Biochemist: The target is the P2 subunit of Pseudomonas phenol 2-monooxygenase: MSLVFIVLQDNDNARYLVEGIVEDNPQAKVLHQPALIRIEAENRLEIRRDTMEEKFGRTWDVQEMLVDVITIGGNVDEDEERFVLEWKN

The starting nanobody is: QVQLQESGGGLVQAGGSLRLSCTTSGLTVSDVNVSWFRQAPGEEREFVGAIYSRIDSTDYADSVKGRFTISRDNAKNTFYLQMNSLKTEDTAVYYCAALYIRYGGTPRLFQYWGQGTQVTVSS

This is the structural model for those sequences.
């Protein structure tokens, strides 16, 4: 079991991000801390553009999420459609 | 280019203390978030703790909370992991990792890893 995670700033944008992440990663745990939201999953966490466009109600680029990211745990594999955290070694 | 180098590992008796260093080059330490991970033989990589430089905050795994402390020295471009009350379960290779996000234009994420330093805690 390898735990992957993403830590977000706790702001209005992050609320939409959390909703989209939980929809595509139903086993993920969401942990609220002062000024932060931590989302953890076993083995893999996948953040999808199409889900986020539904949540935000507009076009959304995978890279725009990075303005809200504090840190991550896991190796990043990303393209125009998704951002994936998964340990490769 | 960007490099991270861990140091300070070694053999220590249970109950002892050890201070690990993560020296950075090619990065401004106030601009990065640094995490410490560890991996014991035959186990998965485990989060130990992090320092979130932008919000001046730290976070720790439950297994080390109260025993380990992360700090930084901007003048030396170095992050530290102070490990106290060490247990045999803390035996592992310890890695530092830095996350840098460039915001100009399209945001981009850069992830850097050190090579690791061995910590062995004997009973």
């Amino acid at each position: 079991m390898s735990l992957v995670f993403i830590v977000l700033q706790d702001n209005d944008n992050a609320r939409y991000l959390v909703e989209g992440i939980v929809e595509d990663n139903p086993q993920a745990k969401v942990l609220h801390q002062p000024a932060l939201i931590r989302i953890e999953a076993e083995n893999r966490l996948e953040i999808r553009r199409d889900t986020m466009e539904e949540k935000f109600g507009r076009t959304w680029d995978v890279q725009e999420m990075l303005v809200d990211v504090i840190t991550i745990g896991g190796n990043v594999d990303e393209d125009e459609e998704r951002f994936v955290l998964e340990w490769k070694n | 280019q960007v490099q991270l180098q861990e140091s300070g590992g070694g053999l220590v008796q249970a109950g002892g203390s050890l201070r690990l260093s993560c020296t950075t080059s090619g990065l401004t330490v106030s601009d990065v978030n640094v995490s410490w991970f560890r991996q014991a033989p035959g186990e998965e990589r485990e989060f130990v703790g992090a320092i979130y430089s932008r919000i001046d905050s730290t976070d720790y795994a439950d297994s080390v909370k109260g025993r380990f402390t992360i700090s930084r020295d901007n003048a030396k471009n170095t992050f530290y992991l102070q490990m106290n009350s060490l247990k045999t379960e803390d035996t592992a290779v310890y890695y530092c990792a830095a996350l840098y996000i460039r915001y100009g234009g399209t945001p981009r994420l850069f992830q850097y890893w050190g090579q690791g330093t061995q910590v062995t805690v004997s009973s």

Structural biologist: Every structure and outcome here is a computed prediction, not a laboratory measurement.

Biochemist: Numbering each chain sequentially, the first binder edits are V to L at position 34 and Y to L at position 103. What happens to binding?

Structural biologist: V34 has no steady contact, and Y103 rests on target V67. Predicted binding stays about level. L34 still has no steady partner and L103 keeps V67, so the ring may be dispensable here. The starting design remains the parent.

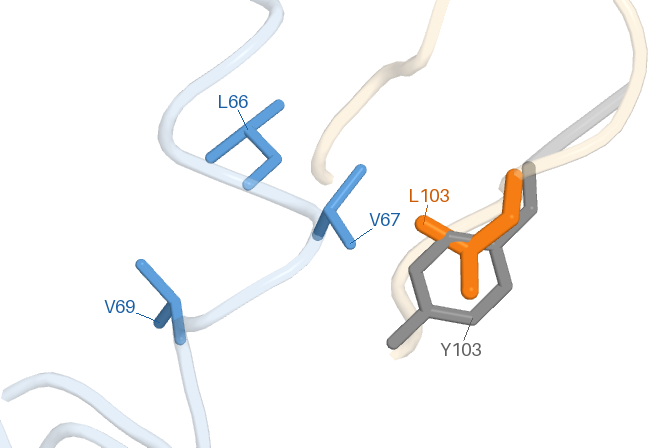
Y to L at position 103, with the old side chain gray, the new orange, and target L66, V67 and V69 blue. Dashes in these pictures mark polar contacts in a single prediction; only those that persist from model to model count as bonds in the text.

Biochemist: Would R to E at position 54 with P to A at position 107 gain or lose affinity?

Structural biologist: R54 hydrogen-bonds to the target's V69 backbone, and P107 touches its L66. The pair likely loses affinity and is dropped. E54 bonds to target Q9 instead, while A107 keeps L66. Losing either the backbone bond or proline's rigidity could be responsible.

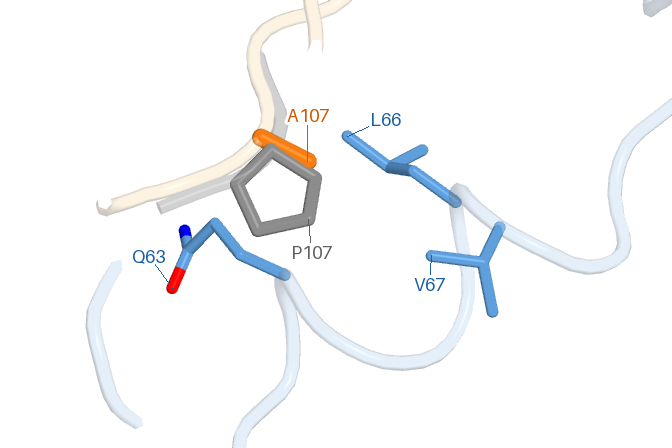
P to A at position 107, beside target Q63, L66 and V67.

Biochemist: What is the consequence of D to E at position 59?

Structural biologist: D59 forms a salt bridge with target R38. Enhanced binding is predicted, making this the parent. E59 keeps the bridge, lies against R38 and hydrogen-bonds to target Q33, probably because its extra methylene extends its reach.

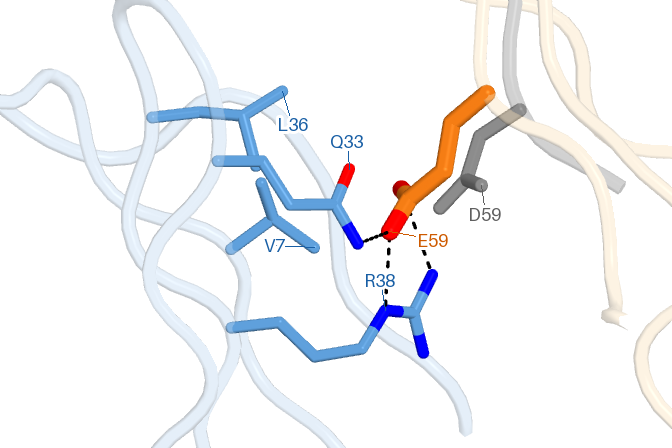
D to E at position 59, beside target Q33 and R38.

Biochemist: What happens with S to G at position 35 and Y to R at position 52?

Structural biologist: S35 grazes target T71, while Y52 covers target L36, I70 and T71. Predicted binding falls sharply, and no reliable pose emerges. Arginine may suit that largely nonpolar patch poorly, though glycine could contribute.

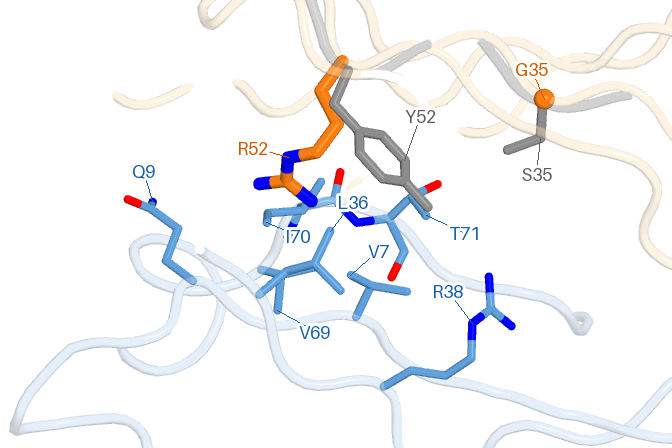
Y to R at position 52 and S to G at position 35, overlaid on the parent's pose near target L36, I70 and T71.

Biochemist: Gain or loss for L to I at position 99 with T to P at position 106?

Structural biologist: L99 contacts target T71 and I72, and T106 meets target Q63. A gain is likely, and both edits carry forward. I99 keeps the same partners, while P106 has no steady one. Contacts don't explain the gain, though a stiffer loop might.

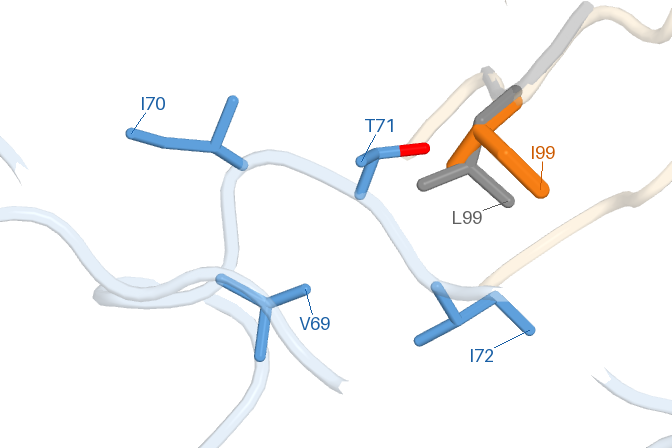
L to I at position 99, beside target T71 and I72.

Biochemist: How would you summarise Y to V at position 52 with I to Y at position 101?

Structural biologist: Y52 sits on target L36, I70 and T71, and I101 on target L66 and V69. Greatly reduced binding is predicted, with no dependable pose. Valine may be too small, tyrosine too bulky, or both.

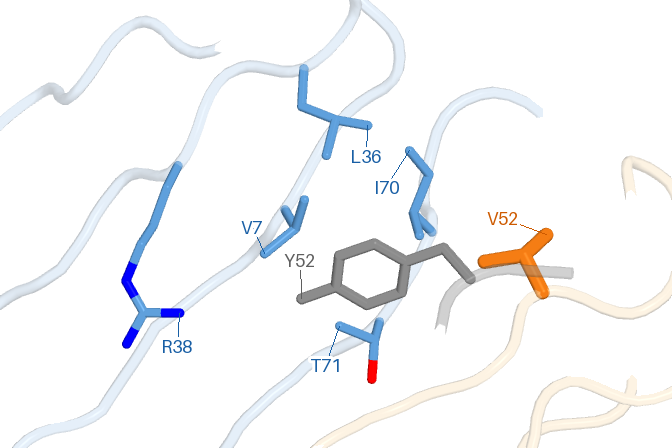
Y to V at position 52, beside target L36, I70 and T71.

Biochemist: What does S to L at position 35 do?

Structural biologist: S35 only brushes target T71. Modelled binding decreases, so the parent stays. L35 reaches target F5, but binder F47 loses target R38, which may outweigh the new contact.

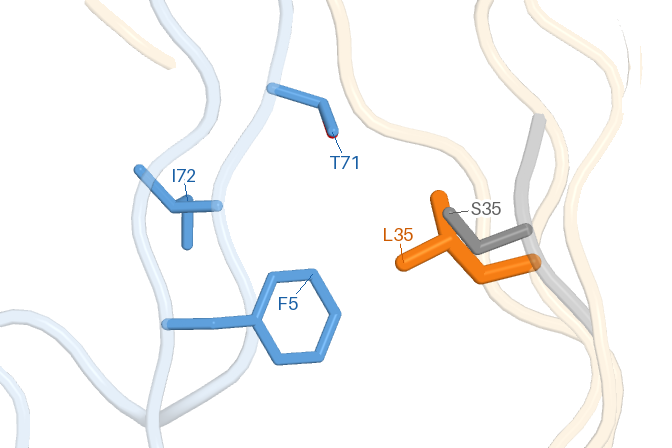
S to L at position 35, beside target F5, T71 and I72.

Biochemist: Does S to L at position 35 gain or lose alongside S to I at position 57?

Structural biologist: S35 skims target T71, and S57 has no steady partner. A large gain is likely, and this becomes the parent. L35 meets target F5, I57 grazes target P34, A35 and L36, and binder I99 trades packing against target T71 for a backbone hydrogen bond. I57 makes the difference from the previous round, perhaps by adjusting how the binder sits, but is untested alone.

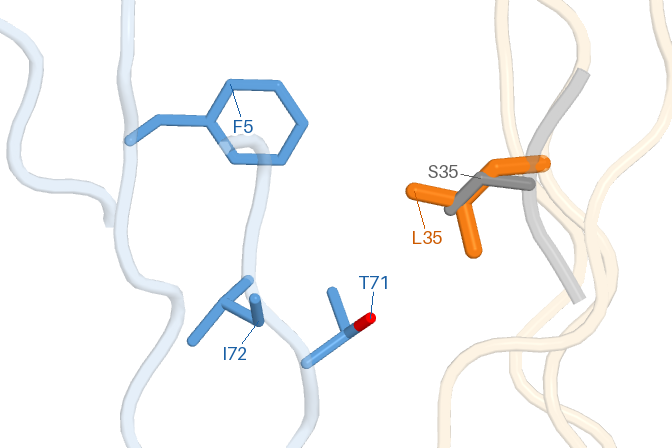
S to L at position 35, near target F5, T71 and I72.

Biochemist: What follows from Y to M at position 100 and I to E at position 101?

Structural biologist: Y100 brushes target I70, and I101 rests on target L66 and V69. Much weaker binding is predicted. M100 has no steady contact, E101 merely grazes L66, and binder I99 loses its backbone bond. A charge probably suits this greasy patch badly, though the edits aren't separated.

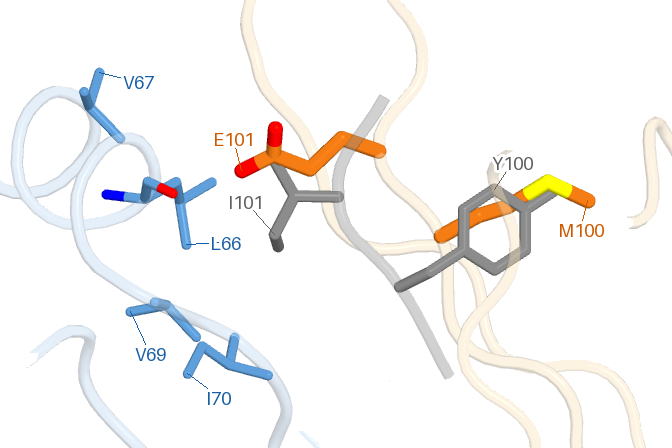
I to E at position 101 and Y to M at position 100, beside target L66, V69 and I70.

Biochemist: What happens with Q to L at position 111?

Structural biologist: Q111 hydrogen-bonds to the target's G74 backbone. Predicted binding drops steeply, leaving no trustworthy pose. Leucine's side chain cannot make that bond, which is the likely cause.

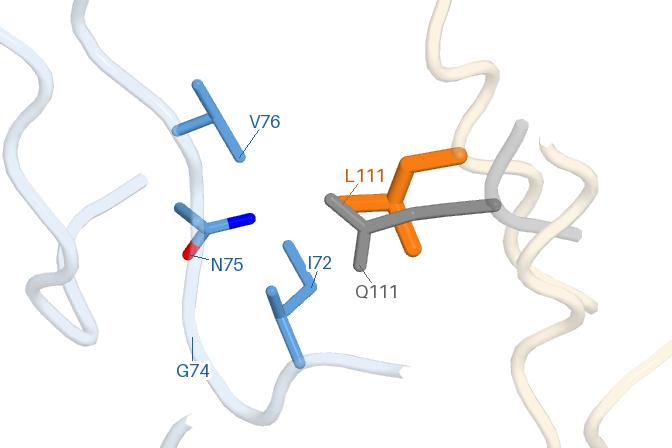
Q to L at position 111, beside target G74 and V76.

Biochemist: Would N to L at position 33 gain or lose affinity?

Structural biologist: N33 hydrogen-bonds to the target's I70 backbone. A large loss is likely, and the binder cannot be placed confidently. Leucine is similar in size, which points to the missing amide.

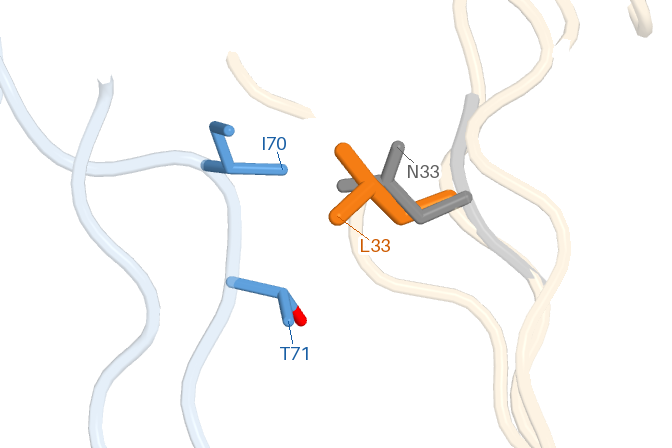
N to L at position 33, overlaid on the parent's pose near target I70 and T71.

Biochemist: What is the effect of L to Q at position 109?

Structural biologist: L109 leans on target I72. Reduced binding is expected. Q109 keeps I72, adds target V76 and bonds to the target's G74 backbone, but binder I99 loses I72. The added contacts may not repay the disturbed hydrophobic packing.

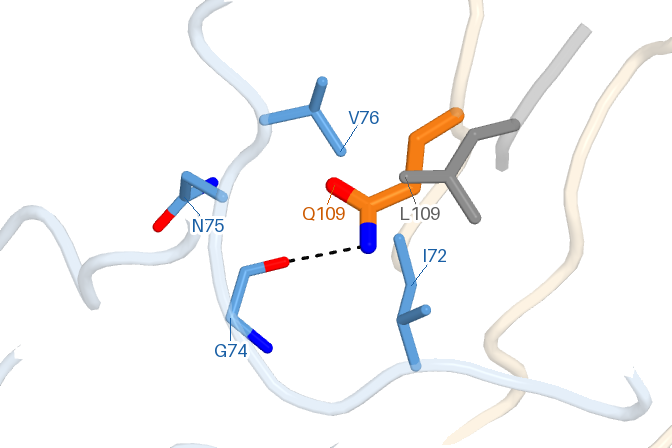
L to Q at position 109, with the parent overlaid on the new pose near target I72, G74 and V76.

Biochemist: What does I to V at position 99 do?

Structural biologist: I99 touches target I72, and its backbone bonds to target T71. Computed binding decreases greatly. V99 scarcely reaches either, and binder I101 loses target L66. Despite new contacts elsewhere, one methyl group seems important for seating the loop.

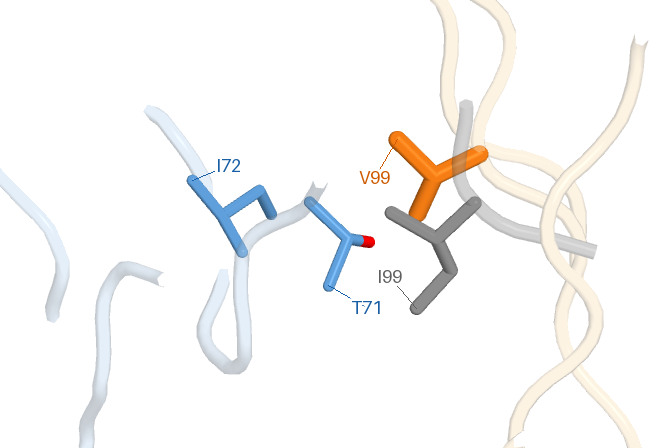
I to V at position 99, beside target T71 and I72.

Biochemist: Gain or loss for N to T at position 33 with Q to M at position 111?

Structural biologist: The original amides bond to the target backbone at I70 and G74. A heavy loss is likely. T33 touches target T71 and M111 target W87, but both bonds vanish, as does binder I99's. Packing apparently cannot replace them.

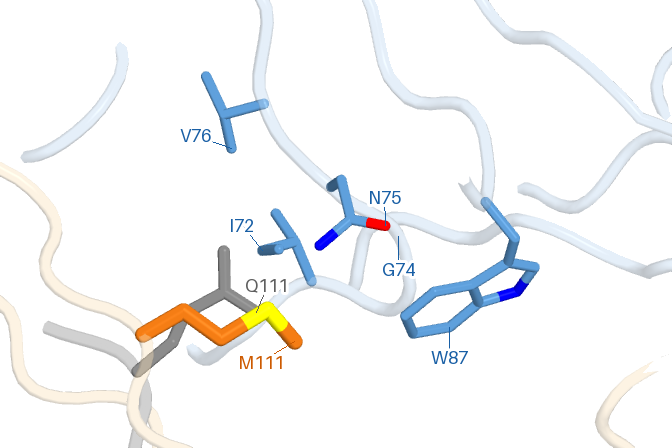
Q to M at position 111, beside target G74 and W87.

Biochemist: How would you sum up I to L at position 101 with Y to L at position 103?

Structural biologist: I101 contacts target L66 and V69, while Y103 skims those and target Q9 and V67. Strongly reduced binding is predicted. L101 keeps both partners and L103 meets V67, yet binder I99's backbone bond disappears. L103 seemed tolerated earlier, so branching at 101 may matter, although that was a different parent.

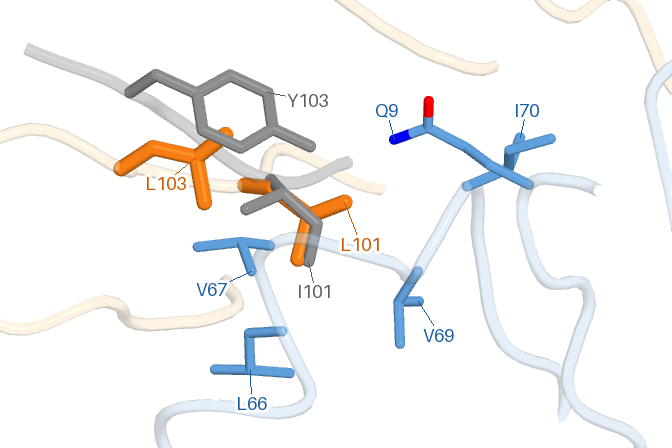
I to L at position 101 and Y to L at position 103, beside target L66, V67 and V69.

Biochemist: What happens with L to S at position 35 and E to D at position 59?

Structural biologist: L35 touches target F5, and E59 engages target Q33 and R38. Predicted binding falls sharply. S35 only grazes target T71, and D59 retains just the salt bridge. Both shorter side chains lose partners, so either could contribute.

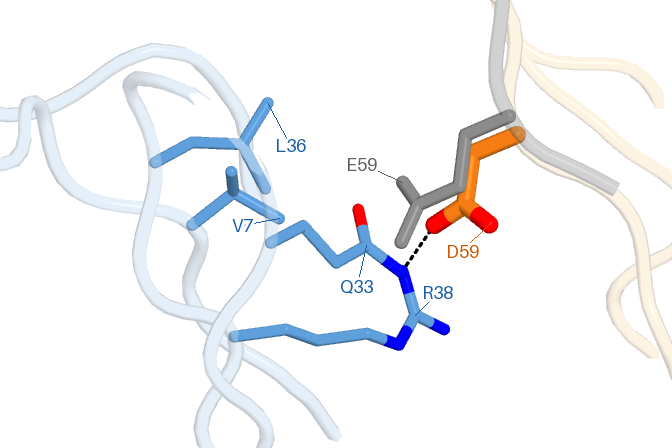
E to D at position 59, beside target Q33 and R38.

Biochemist: Would E to W at position 59 with I to L at position 99 gain or lose?

Structural biologist: E59 holds target Q33 and R38, and I99 holds target T71 and I72. A large loss is likely. W59 lies against target F5 and R38 without the polar bonds, and L99 keeps its neighbours without the backbone bond. Either loss could explain it.

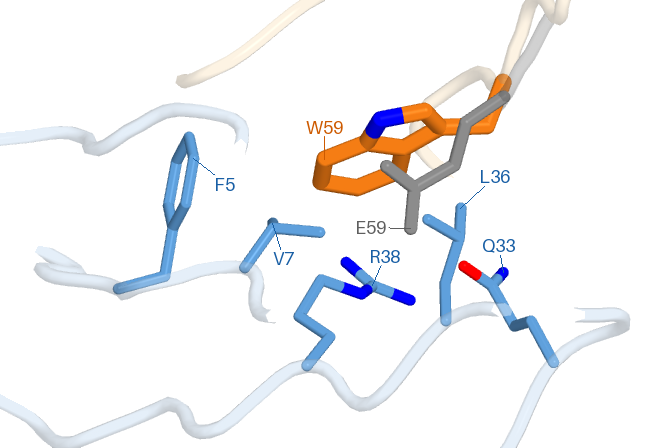
E to W at position 59, beside target F5, Q33 and R38.

Biochemist: What results from N to F at position 33 with Y to R at position 52?

Structural biologist: N33 bonds to the target's I70 backbone, and Y52 covers target L36, I70 and T71. Greatly reduced binding is predicted, with no convincing pose. Both edits remove apparent anchors, so neither takes sole blame.

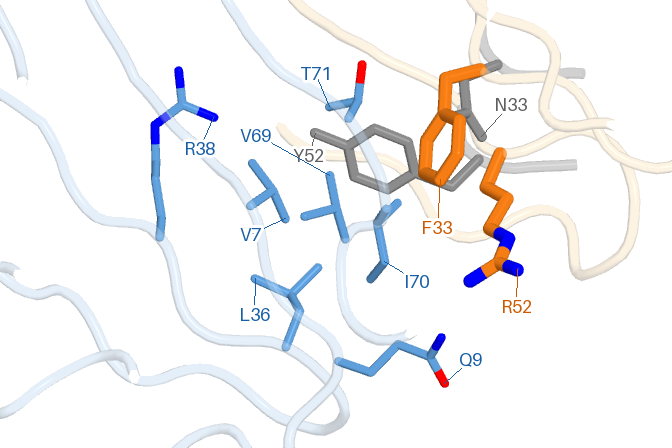
Y to R at position 52 and N to F at position 33, overlaid on the parent's pose near target L36, I70 and T71.

Biochemist: What does L to D at position 35 do?

Structural biologist: L35 rests against target F5. Modelled binding decreases steeply. D35 only brushes target F5, T71 and I72, and binder I99's backbone bond goes. Burying a carboxylate beside nonpolar groups is probably costly.

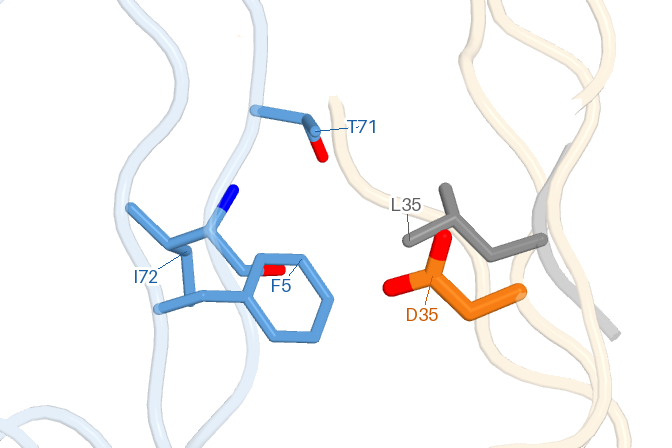
L to D at position 35, beside target F5, T71 and I72.

Biochemist: Which design comes out best?

Structural biologist: The parent from round eight, carrying L35, I57, E59, I99 and P106. It has a confidently modelled interface and is predicted to bind far better than the start: QVQLQESGGGLVQAGGSLRLSCTTSGLTVSDVNVLWFRQAPGEEREFVGAIYSRIDITEYADSVKGRFTISRDNAKNTFYLQMNSLKTEDTAVYYCAAIYIRYGGPPRLFQYWGQGTQVTVSS

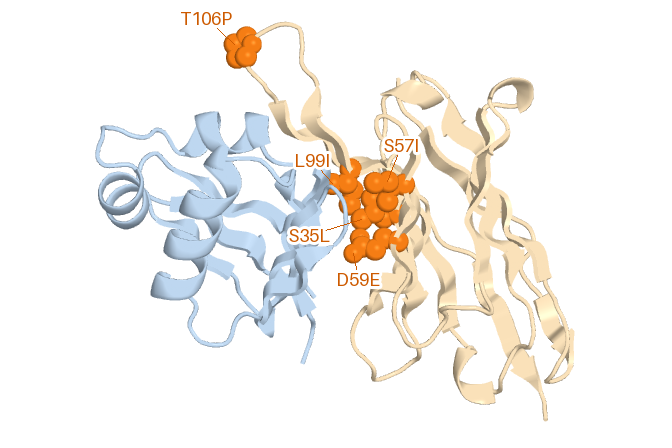
The final complex, with the target pale blue, the binder pale orange and the changed side chains as orange spheres.

Biochemist: So what does this target want from a binder?

Structural biologist: The predictions favor hydrogen bonds along the target's I70 to G74 stretch, from the binder's N33 and Q111 amides and I99 backbone. Around them, they favor closely fitting hydrophobic groups: Y52 on target L36 and I70, I99 and L109 on target I72, and I101 on target L66 and V69. Glutamate at 59 reaches both target Q33 and R38, while L35, against target F5, is favored together with I57. The unedited framework residues F37, R45, F47 and W113 cover target F5 and W87.

They disfavor charge at binder positions 35, 52 and 101, replacing either amide, and shortening I99, although the evidence at 52 and 101 comes only from paired edits.